One arginine stood out at this site on the target, a CBM6 domain-containing protein from Clostridium botulinum. It sat in a loop and hydrogen-bonded to the backbone at the end of a helix in the starting design, a 64-residue minibinder.

Target: MNIQAYKVILGQSIDKTIRNPEDEITLSLSLQPDATRIIYGPKYDSFTITSTGGLPAFNQIIEAENATLLGSAQVVSGGLVSGVAYGLGKISFSINAPATGVYTLSMKYVSPESGRTVRIFINQGYYGIYTFEVTTTINPVKNKDVEITLQNGTNIIEIS

Starting design: SPRYDLKLKVTTKDGRVIDYNEPDVTVEKIQKILREVYNDYDIADVIMTIRPKYGEQTLKMKIQ

Backbone model:
């Protein structure tokens, strides 16, 4: 096994031949400062919509990677959706609610830093903005619960 | 398109270490992952290890 090690900087191009299947290239990147950093909201694993008391029983799970992804929103490592930010990228999905009323939206997520936010739109109307707690791993171990009002029938929920 | 196994070791300025393991990726996917890591974290250091998936490969990639 041969290990080829290089120190590289942002904007540099690499053109290297790796001769043997067991060989590898290790690149050490110096990224200081990153003035072009784009701050997105959290990375999403899934969305669960659950009826509250007094409504017909309803529970639906939407995996984020199976929703409609627009703009910069994209599937990343672990099947999470990243790139969600107002005006840049959004997740859209529909819920066919059995009755008009209040439902719990539970968002399973990873947030790389504290203070990440998201806006929720329901049926093209602004519903609210929400701040997420930082997570310490890349695994989606936290949920953020939000109460949302849905109409009987089809509702379009947008996370952006 | 050439395929690779990618490992990243990301060290943040506040001292967190985040490891990524991404098998069977193209150069385009590597670049997307790297850009997302740049946006996710306030980075002190990134070590990227790239191994060819299927025999001899020429790695051509712009760090961006």
């Amino acid at each position: 096994m041969n290990i080829q090690a290089y120190k590289v900087i942002l904007g540099q191009s690499i053109d290297k031949t790796i001769r043997n299947p067991e060989d590898e290239i290790t690149l050490s990147l110096s990224l200081q400062p990153d003035a072009t950093r784009i701050i997105y909201g959290p990375k999403y694993d899934s969305f669960t919509i659950t009826s509250t008391g007094g409504l017909p029983a309803f529970n639906q799970i939407i995996e984020a990677e199976n929703a409609t992804l627009l703009g910069s929103a994209q599937v990343v490592s672990g099947g999470l959706v990243s790139g969600v930010a107002y005006g840049l990228g959004k997740i859209s999905f529909s819920i066919n609610a059995p009755a008009t009323g209040v439902y719990t939206l539970s968002m399973k997520y990873v947030s790389p830093e504290s203070g990440r936010t998201v806006r929720i739109f329901i049926n093209q109307g602004y519903y609210g903005i929400y701040t997420f707690e930082v997570t310490t791993t890349i695994n989606p171990v936290k949920n953020k619960d939000v109460e949302i009002t849905l109409q009987n029938g089809t509702n379009i929920i947008e996370i952006s | 398109s050439p395929r690779y196994d990618l490992k990243l070791k990301v060290t943040t300025k506040d001292g967190r270490v985040i490891d990524y393991n991404e098998p069977d990726v193209t150069v385009e996917k590597i670049q997307k992952i790297l850009r997302e890591v740049y946006n996710d974290y306030d980075i002190a250091d990134v070590i990227m290890t790239i191994r060819p998936k299927y025999g001899e490969q020429t790695l051509k990639m712009k760090i961006q």

That arginine was Arg37, and it met binder residues 38 to 41. Most of the remaining interface was strand pairing: the binder's third strand ran along target Ile25, Leu27 and Leu29, and its fourth along target Gly11 to Ile18. All structures here were computed, and effects on binding were judged from those models, with nothing measured. Each round edited the working design, meaning the best one so far.

### Round 1: Glu22Gln

Binder Glu22, on the second strand, hydrogen-bonded to target Ser77. In the Glu22Gln variant, the predicted interaction with the target was preserved, and the working design stayed as it was. Gln22 only grazed target Ile138, and binder Asn39 lost its bond to target Ile38. Binder Lys29 picked up Ser77, perhaps compensating.

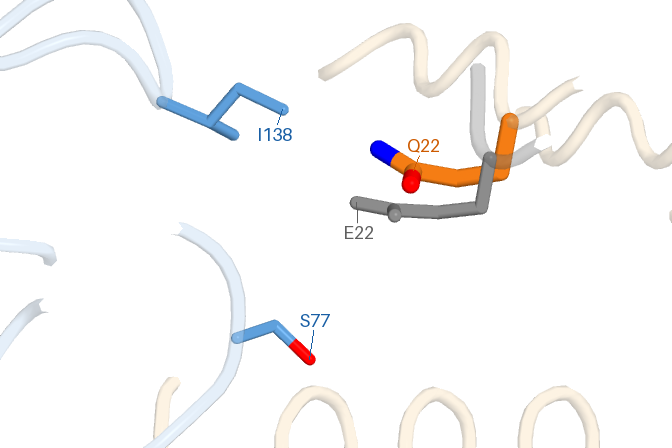
Glu22Gln beside target Ser77 and Ile138, with the old side chain gray, the new one orange and target residues blue. Throughout, dashed lines are the polar contacts of just the one model drawn; only those that persist from model to model count as bonds in the text.

### Round 2: Lys29Arg

In the working design, helix residue Lys29 had no steady target contact. Lys29Arg was predicted to be binding-neutral and was not kept. The arginine brushed target Val75, Val76 and Ser77, probably too lightly to matter.

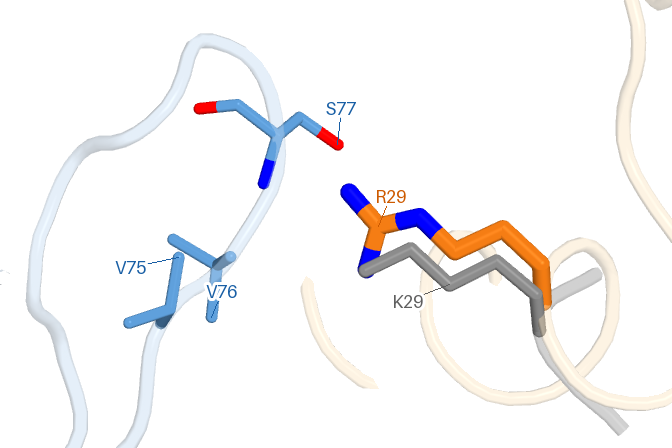
Lys29Arg with target Val75, Val76 and Ser77.

### Round 3: Glu22Arg, Arg51Glu, Ile63Phe

Besides Glu22 and its Ser77 bond, this round changed Arg51, which skimmed target Pro21 to Glu24, and Ile63, which nestled against target Leu10, Ile14 and Leu29. My reading of the prediction was that the trio weakened binding, so it was dropped. No reliable pose emerged. Glu51 may have been repelled by target Glu22, Asp23 and Glu24, or the phenylalanine may have been too bulky.

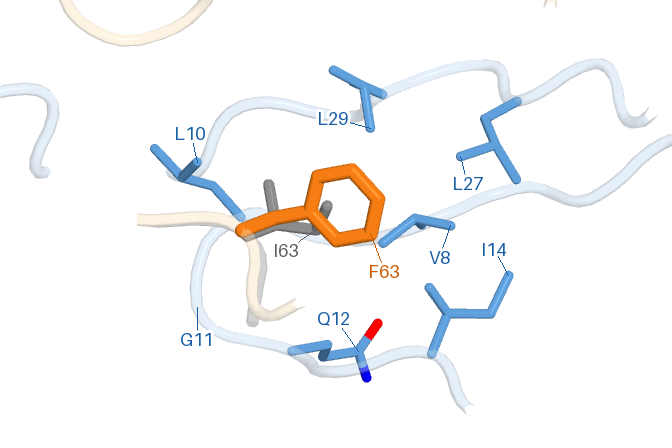
Ile63Phe among target Leu10, Ile14, Leu27 and Leu29.

### Round 4: Lys32Gly, Tyr41Pro, Pro52Glu

Binder Lys32 had no steady partner, Tyr41 lay on target Pro112 with its backbone bonded to Arg37, and Pro52 rested on target Ile18. The way I saw it, this set was a predicted loss for binding, and it was discarded. The model could not place the variant confidently. Glycine can loosen a helix, and proline might have distorted the backbone facing Arg37.

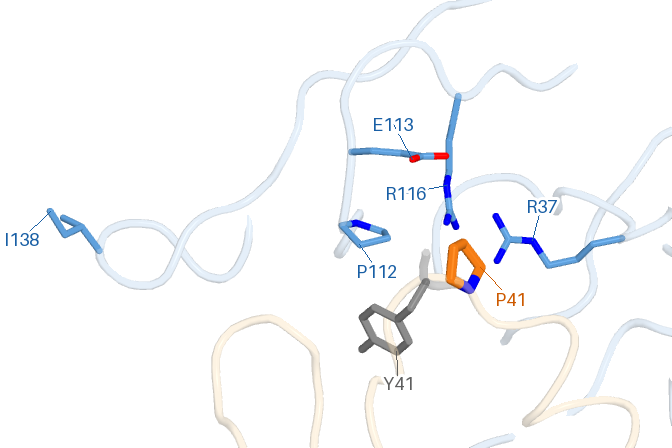
Tyr41Pro near target Arg37, Pro112 and Arg116.

### Round 5: Ile50Lys, Lys60Val, Ile63Val

Binder Ile50 paired through its backbone with target Ile25, Lys60 leaned on target Asp15, and Ile63 covered the patch around target Leu10. In this variant the modelled interaction was weakened, leaving the working design unchanged. With no trustworthy pose, I could only suspect the charge placed beside nonpolar Ile25 or the reduced bulk at 63.

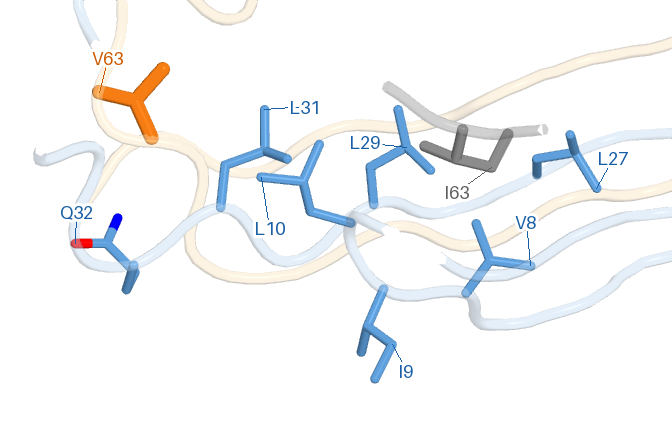
Ile63Val, overlaid on the earlier pose, with target Val8, Leu10 and Leu29.

### Round 6: Asp40Phe, Glu56Phe, Leu59Asp

Binder Asp40 formed a salt bridge with target Lys43, Glu56 formed one with target Arg19, and Leu59 paired with the backbone of target Lys16. Applied to the working design, these edits disfavored binding in the prediction and were rejected. The pose was uncertain. Phenylalanine could replace neither salt bridge, and aspartate is a poor strand former, so any of the three might have contributed.

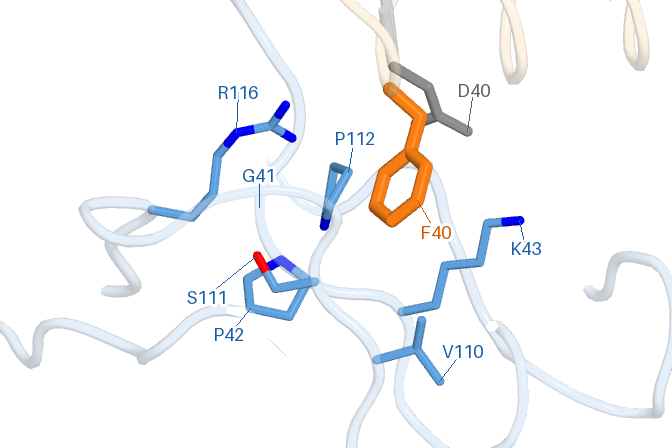
Asp40Phe with target Lys43, Pro112 and Arg116.

### Round 7: Ala44Leu, Ile50Lys, Arg51Val

On the binder's third strand, Ala44 had no steady contact, Ile50 paired with target Ile25, and Arg51 skimmed the acidic turn at target Glu22 to Glu24. My guess from the model was that the combination weakened binding; it was not retained. No dependable pose resulted. Sharing Ile50Lys with round 5 made that edit a suspect, without isolating it.

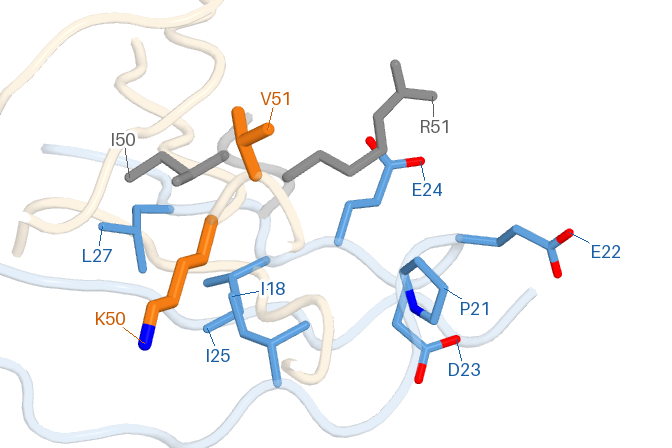
Ile50Lys and Arg51Val, overlaid on the earlier pose, with target Pro21 to Ile25 and Leu27.

### Round 8: Ile43Glu, Pro52Ser, Tyr54His

Binder Ile43 lightly touched target Leu31 and Gln32, Pro52 sat on target Ile18, and loop residue Tyr54 had no steady contact. I read the result as a predicted non-event for binding, and the working design stood. The binder took a different pose, with His54 against target Ile25, Ser52 grazing that same residue and Glu43 grazing target Glu113. This therefore said little about how these side chains suited the original arrangement.

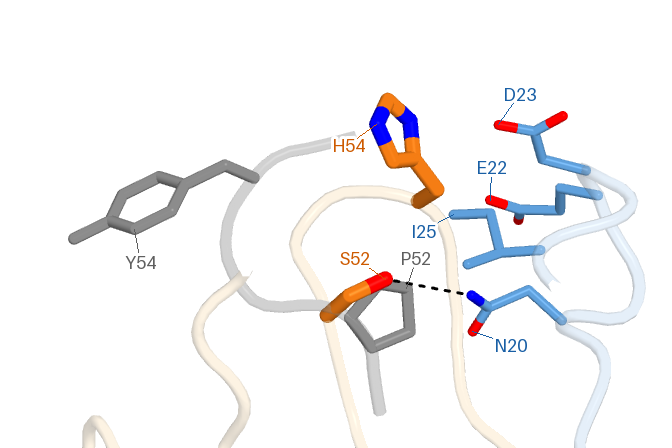
Pro52Ser and Tyr54His with target Asn20, Glu22, Asp23 and Ile25, the old binder overlaid on the variant's pose.

### Round 9: Ile18Val, Glu36Ala, Leu59Ile

Binder Ile18 brushed target Ile138, Glu36 lay against target Val76, and Leu59 paired with target Lys16. The variant's computed interaction with the target was weakened, and it was set aside. It had no reliable pose. Trimming Glu36 may have cost the helix some support, but the contacts did not explain the result.

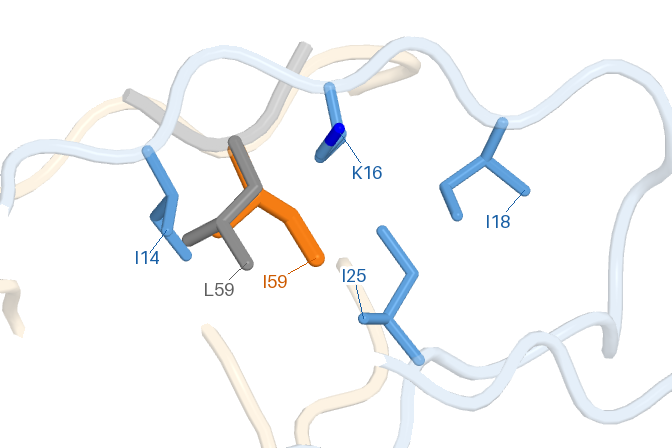
Leu59Ile with target Ile14, Lys16, Ile18 and Ile25.

### Round 10: Ala44His, Met48Leu, Ile50Arg

Binder Ala44 lacked a steady partner, Met48 both paired with and packed against target Leu27, and Ile50 paired with target Ile25. Together the edits were predicted to disfavor binding and were not kept. The model settled on no convincing pose. Once more a charge had gone into position 50, plausibly a poor match for its greasy surroundings.

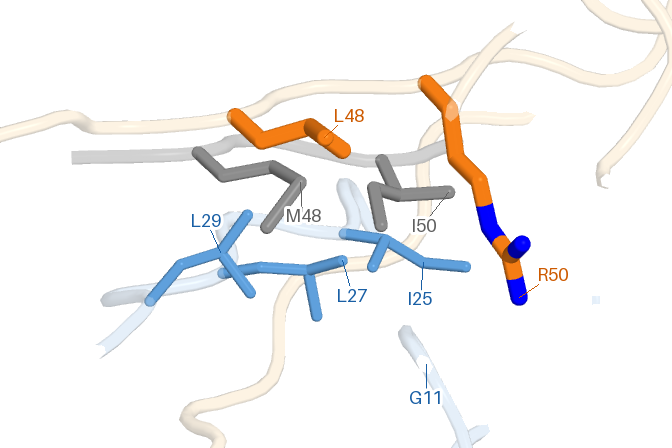
Met48Leu and Ile50Arg with target Ile25, Leu27 and Leu29.

### Round 11: Tyr41Asp, Ile50His, Gln57Leu

Binder Tyr41 contacted target Arg37 and Pro112, while Ile50 and Gln57 paired with target Ile25 and Ile18, respectively. My take on the prediction was weaker binding, so nothing carried forward. The placement was again doubtful. Losing the ring over Pro112 and making position 50 polar were both reasonable suspects.

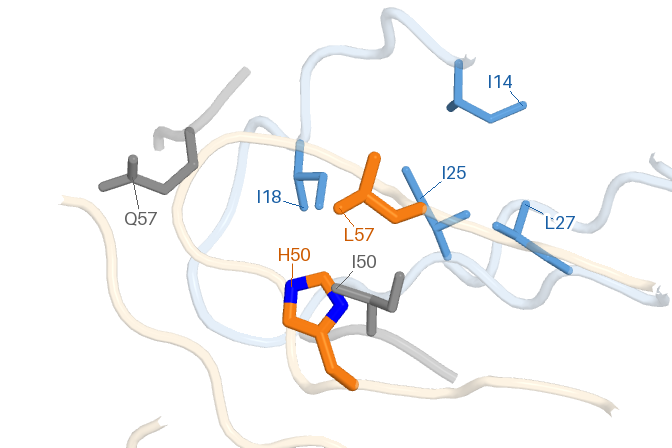
Ile50His and Gln57Leu, overlaid on the earlier pose, with target Ile14, Ile18, Ile25 and Leu27.

### Round 12: Tyr41Lys, Val46Leu, Glu56Asp

Binder Tyr41 covered target Pro112, Val46 paired with and packed against target Leu29, and Glu56 reached target Arg19. As I saw it, this was a modelled loss for binding, and the working design remained. No firm pose came out. Lysine may have been unwelcome near target Arg37, and the shorter aspartate might have missed Arg19.

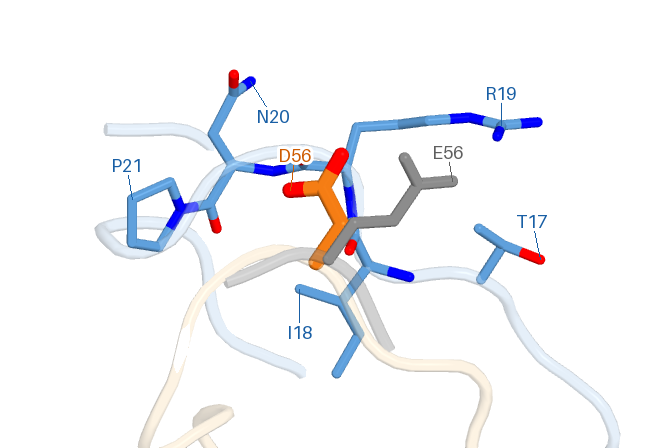
Glu56Asp, overlaid on the earlier pose, with target Thr17 to Pro21.

### Round 13: Arg16Lys, Ile18Leu, Leu59Met

Binder Arg16 hydrogen-bonded to the backbone of target Pro112, Ile18 brushed target Ile138, and Leu59 paired with target Lys16. In this variant the predicted interaction was preserved, and the edits were not adopted. Met59 kept the pairing, while positions 16 and 18 lost steady contact. The helix end gave up some bonds to target Arg37 and Ile38 but gained one to Arg116, suggesting some play in that region.

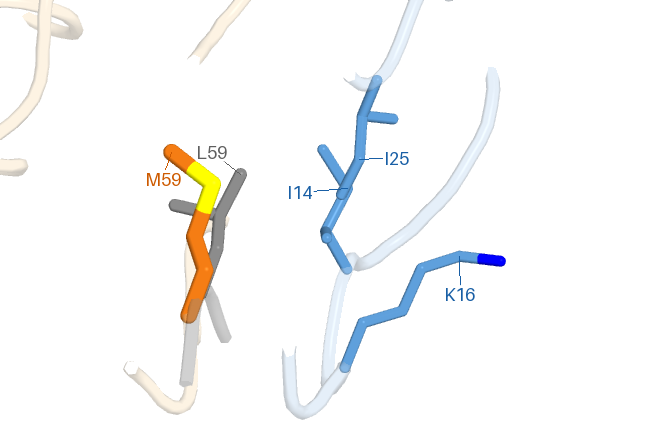
Leu59Met with target Ile14, Lys16 and Ile25.

### Round 14: Arg51Gln

Binder Arg51 made only glancing contact with target Pro21 to Glu24, despite its complementary charge. Applied to the working design, Arg51Gln strongly favored binding in the prediction, and the variant became the new working design. Gln51 hydrogen-bonded to the backbones of target Pro21 and Glu22, and packed against both and Glu24. The shorter, neutral amide apparently fitted a turn that arginine had hardly engaged.

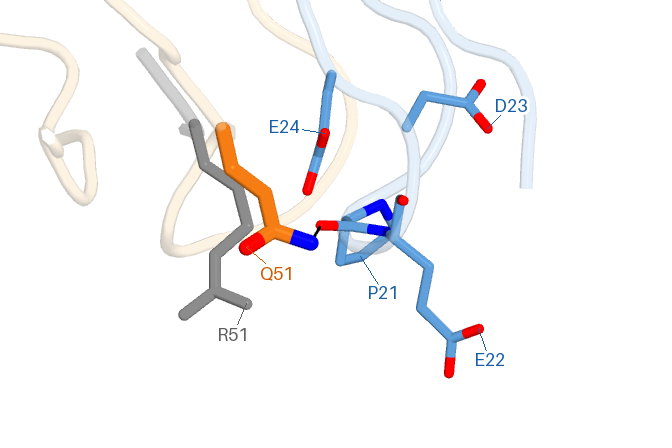
Arg51Gln with target Pro21, Glu22, Asp23 and Glu24.

### Round 15: Thr49Ile, Pro52Ala, Gln57Val

Binder Thr49 rested on target Glu24, Pro52 now touched target Ile18 and Pro21, and Gln57 paired with that same Ile18. My reading was that these edits strengthened predicted binding, and all three joined the working design. Ile49 stayed on Glu24, and Val57 added side-chain packing on Ile18. Ala52 kept its Ile18 contact and formed backbone bonds with target Glu22 and Asp23, although Gln51 lost its Pro21 bond. Strand-friendly branched residues and the backbone NH freed by removing proline may all have helped.

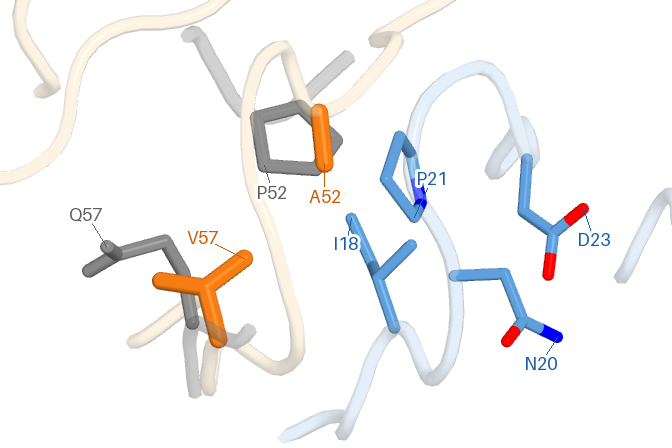
Pro52Ala and Gln57Val with target Ile18, Asn20, Pro21 and Asp23.

### Round 16: Ile47Asn, Ile50Leu, Gln51Glu

Binder Ile47 skimmed target Thr26 to Ser28, Ile50 paired with target Ile25, and Gln51 bonded to the backbone of target Glu22 while lying against Glu24. The way I saw it, this was a large predicted loss for binding, and it was dropped. Asn47 and Leu50 kept their predecessors' contacts, but Glu51 put a negative charge close to target Glu22 and Glu24. Repulsion was the likeliest cause, though the other edits could have weakened the strand.

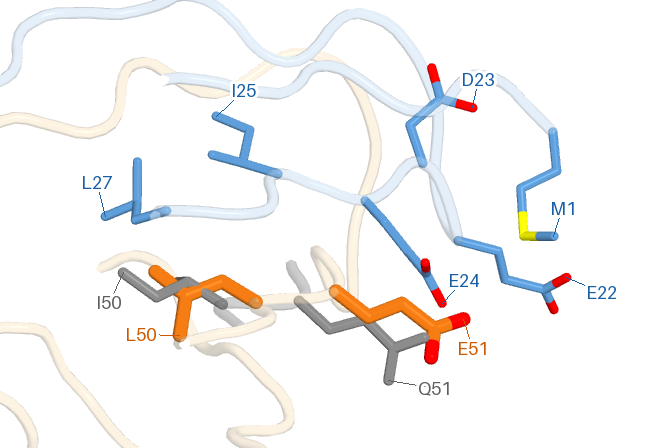
Gln51Glu and Ile50Leu with target Glu22 to Ile25 and Leu27.

### Round 17: Leu34Ile, Ile43Lys, Tyr54Thr

Binder Leu34 grazed target Leu29, Ile43 by now rested on target Leu31, and Tyr54 brushed target Pro21. In this variant the computed interaction was strengthened, making it the working design. Binder Lys43 lay against target Gln32, while Ile34 and Thr54 made only light contacts. Elsewhere, binder Arg16 gained a salt bridge to target Glu113, Tyr20 met target Ile138, and Val37 met target Leu31. Ala52 lost its new backbone bonds and Gln51 its packing on Glu22. The gain may have come from a general reseating, and no single edit could claim it.

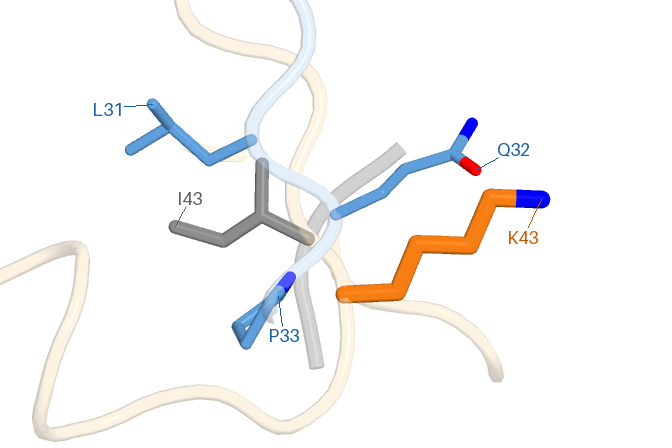
Ile43Lys with target Leu31, Gln32 and Pro33.

### What the target wants

The round 17 design was the best overall, with a confidently modelled interface and far better predicted binding than the start. It carried Leu34Ile, Ile43Lys, Thr49Ile, Arg51Gln, Pro52Ala, Tyr54Thr and Gln57Val.

Final design: SPRYDLKLKVTTKDGRVIDYNEPDVTVEKIQKIIREVYNDYDKADVIMIIQAKTGEVTLKMKIQ

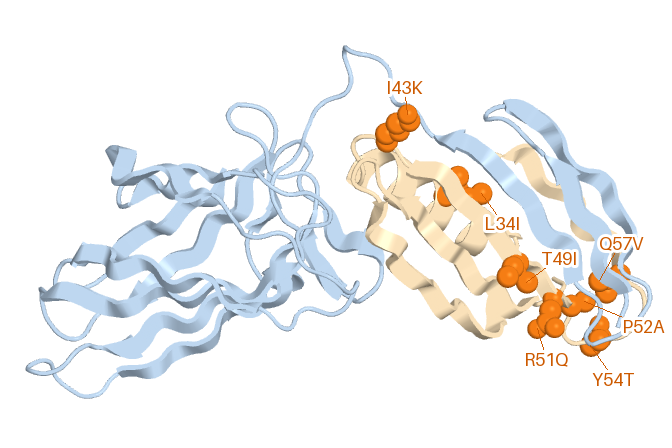
The final complex, target pale blue and binder pale orange, with side chains that differ from the start as orange spheres.

The predictions favored two binder strands paired with the target, using nonpolar side chains at 46, 48, 50, 57, 59 and 63 along its exposed leucines and isoleucines. At the helix end, they favored a backbone presented to target Arg37 and Arg116, with Tyr41 on target Pro112 and acids at 40 and 42 to meet target Lys43 and those arginines. The clearest preference, and the only gain from a lone edit, was neutral, hydrogen-bonding glutamine at 51, facing the target's acidic turn.

The models argued against an acid at 51, charged or polar residues at 50, and replacing Tyr41. Those edits always came with others, so treat them as warnings rather than isolated effects.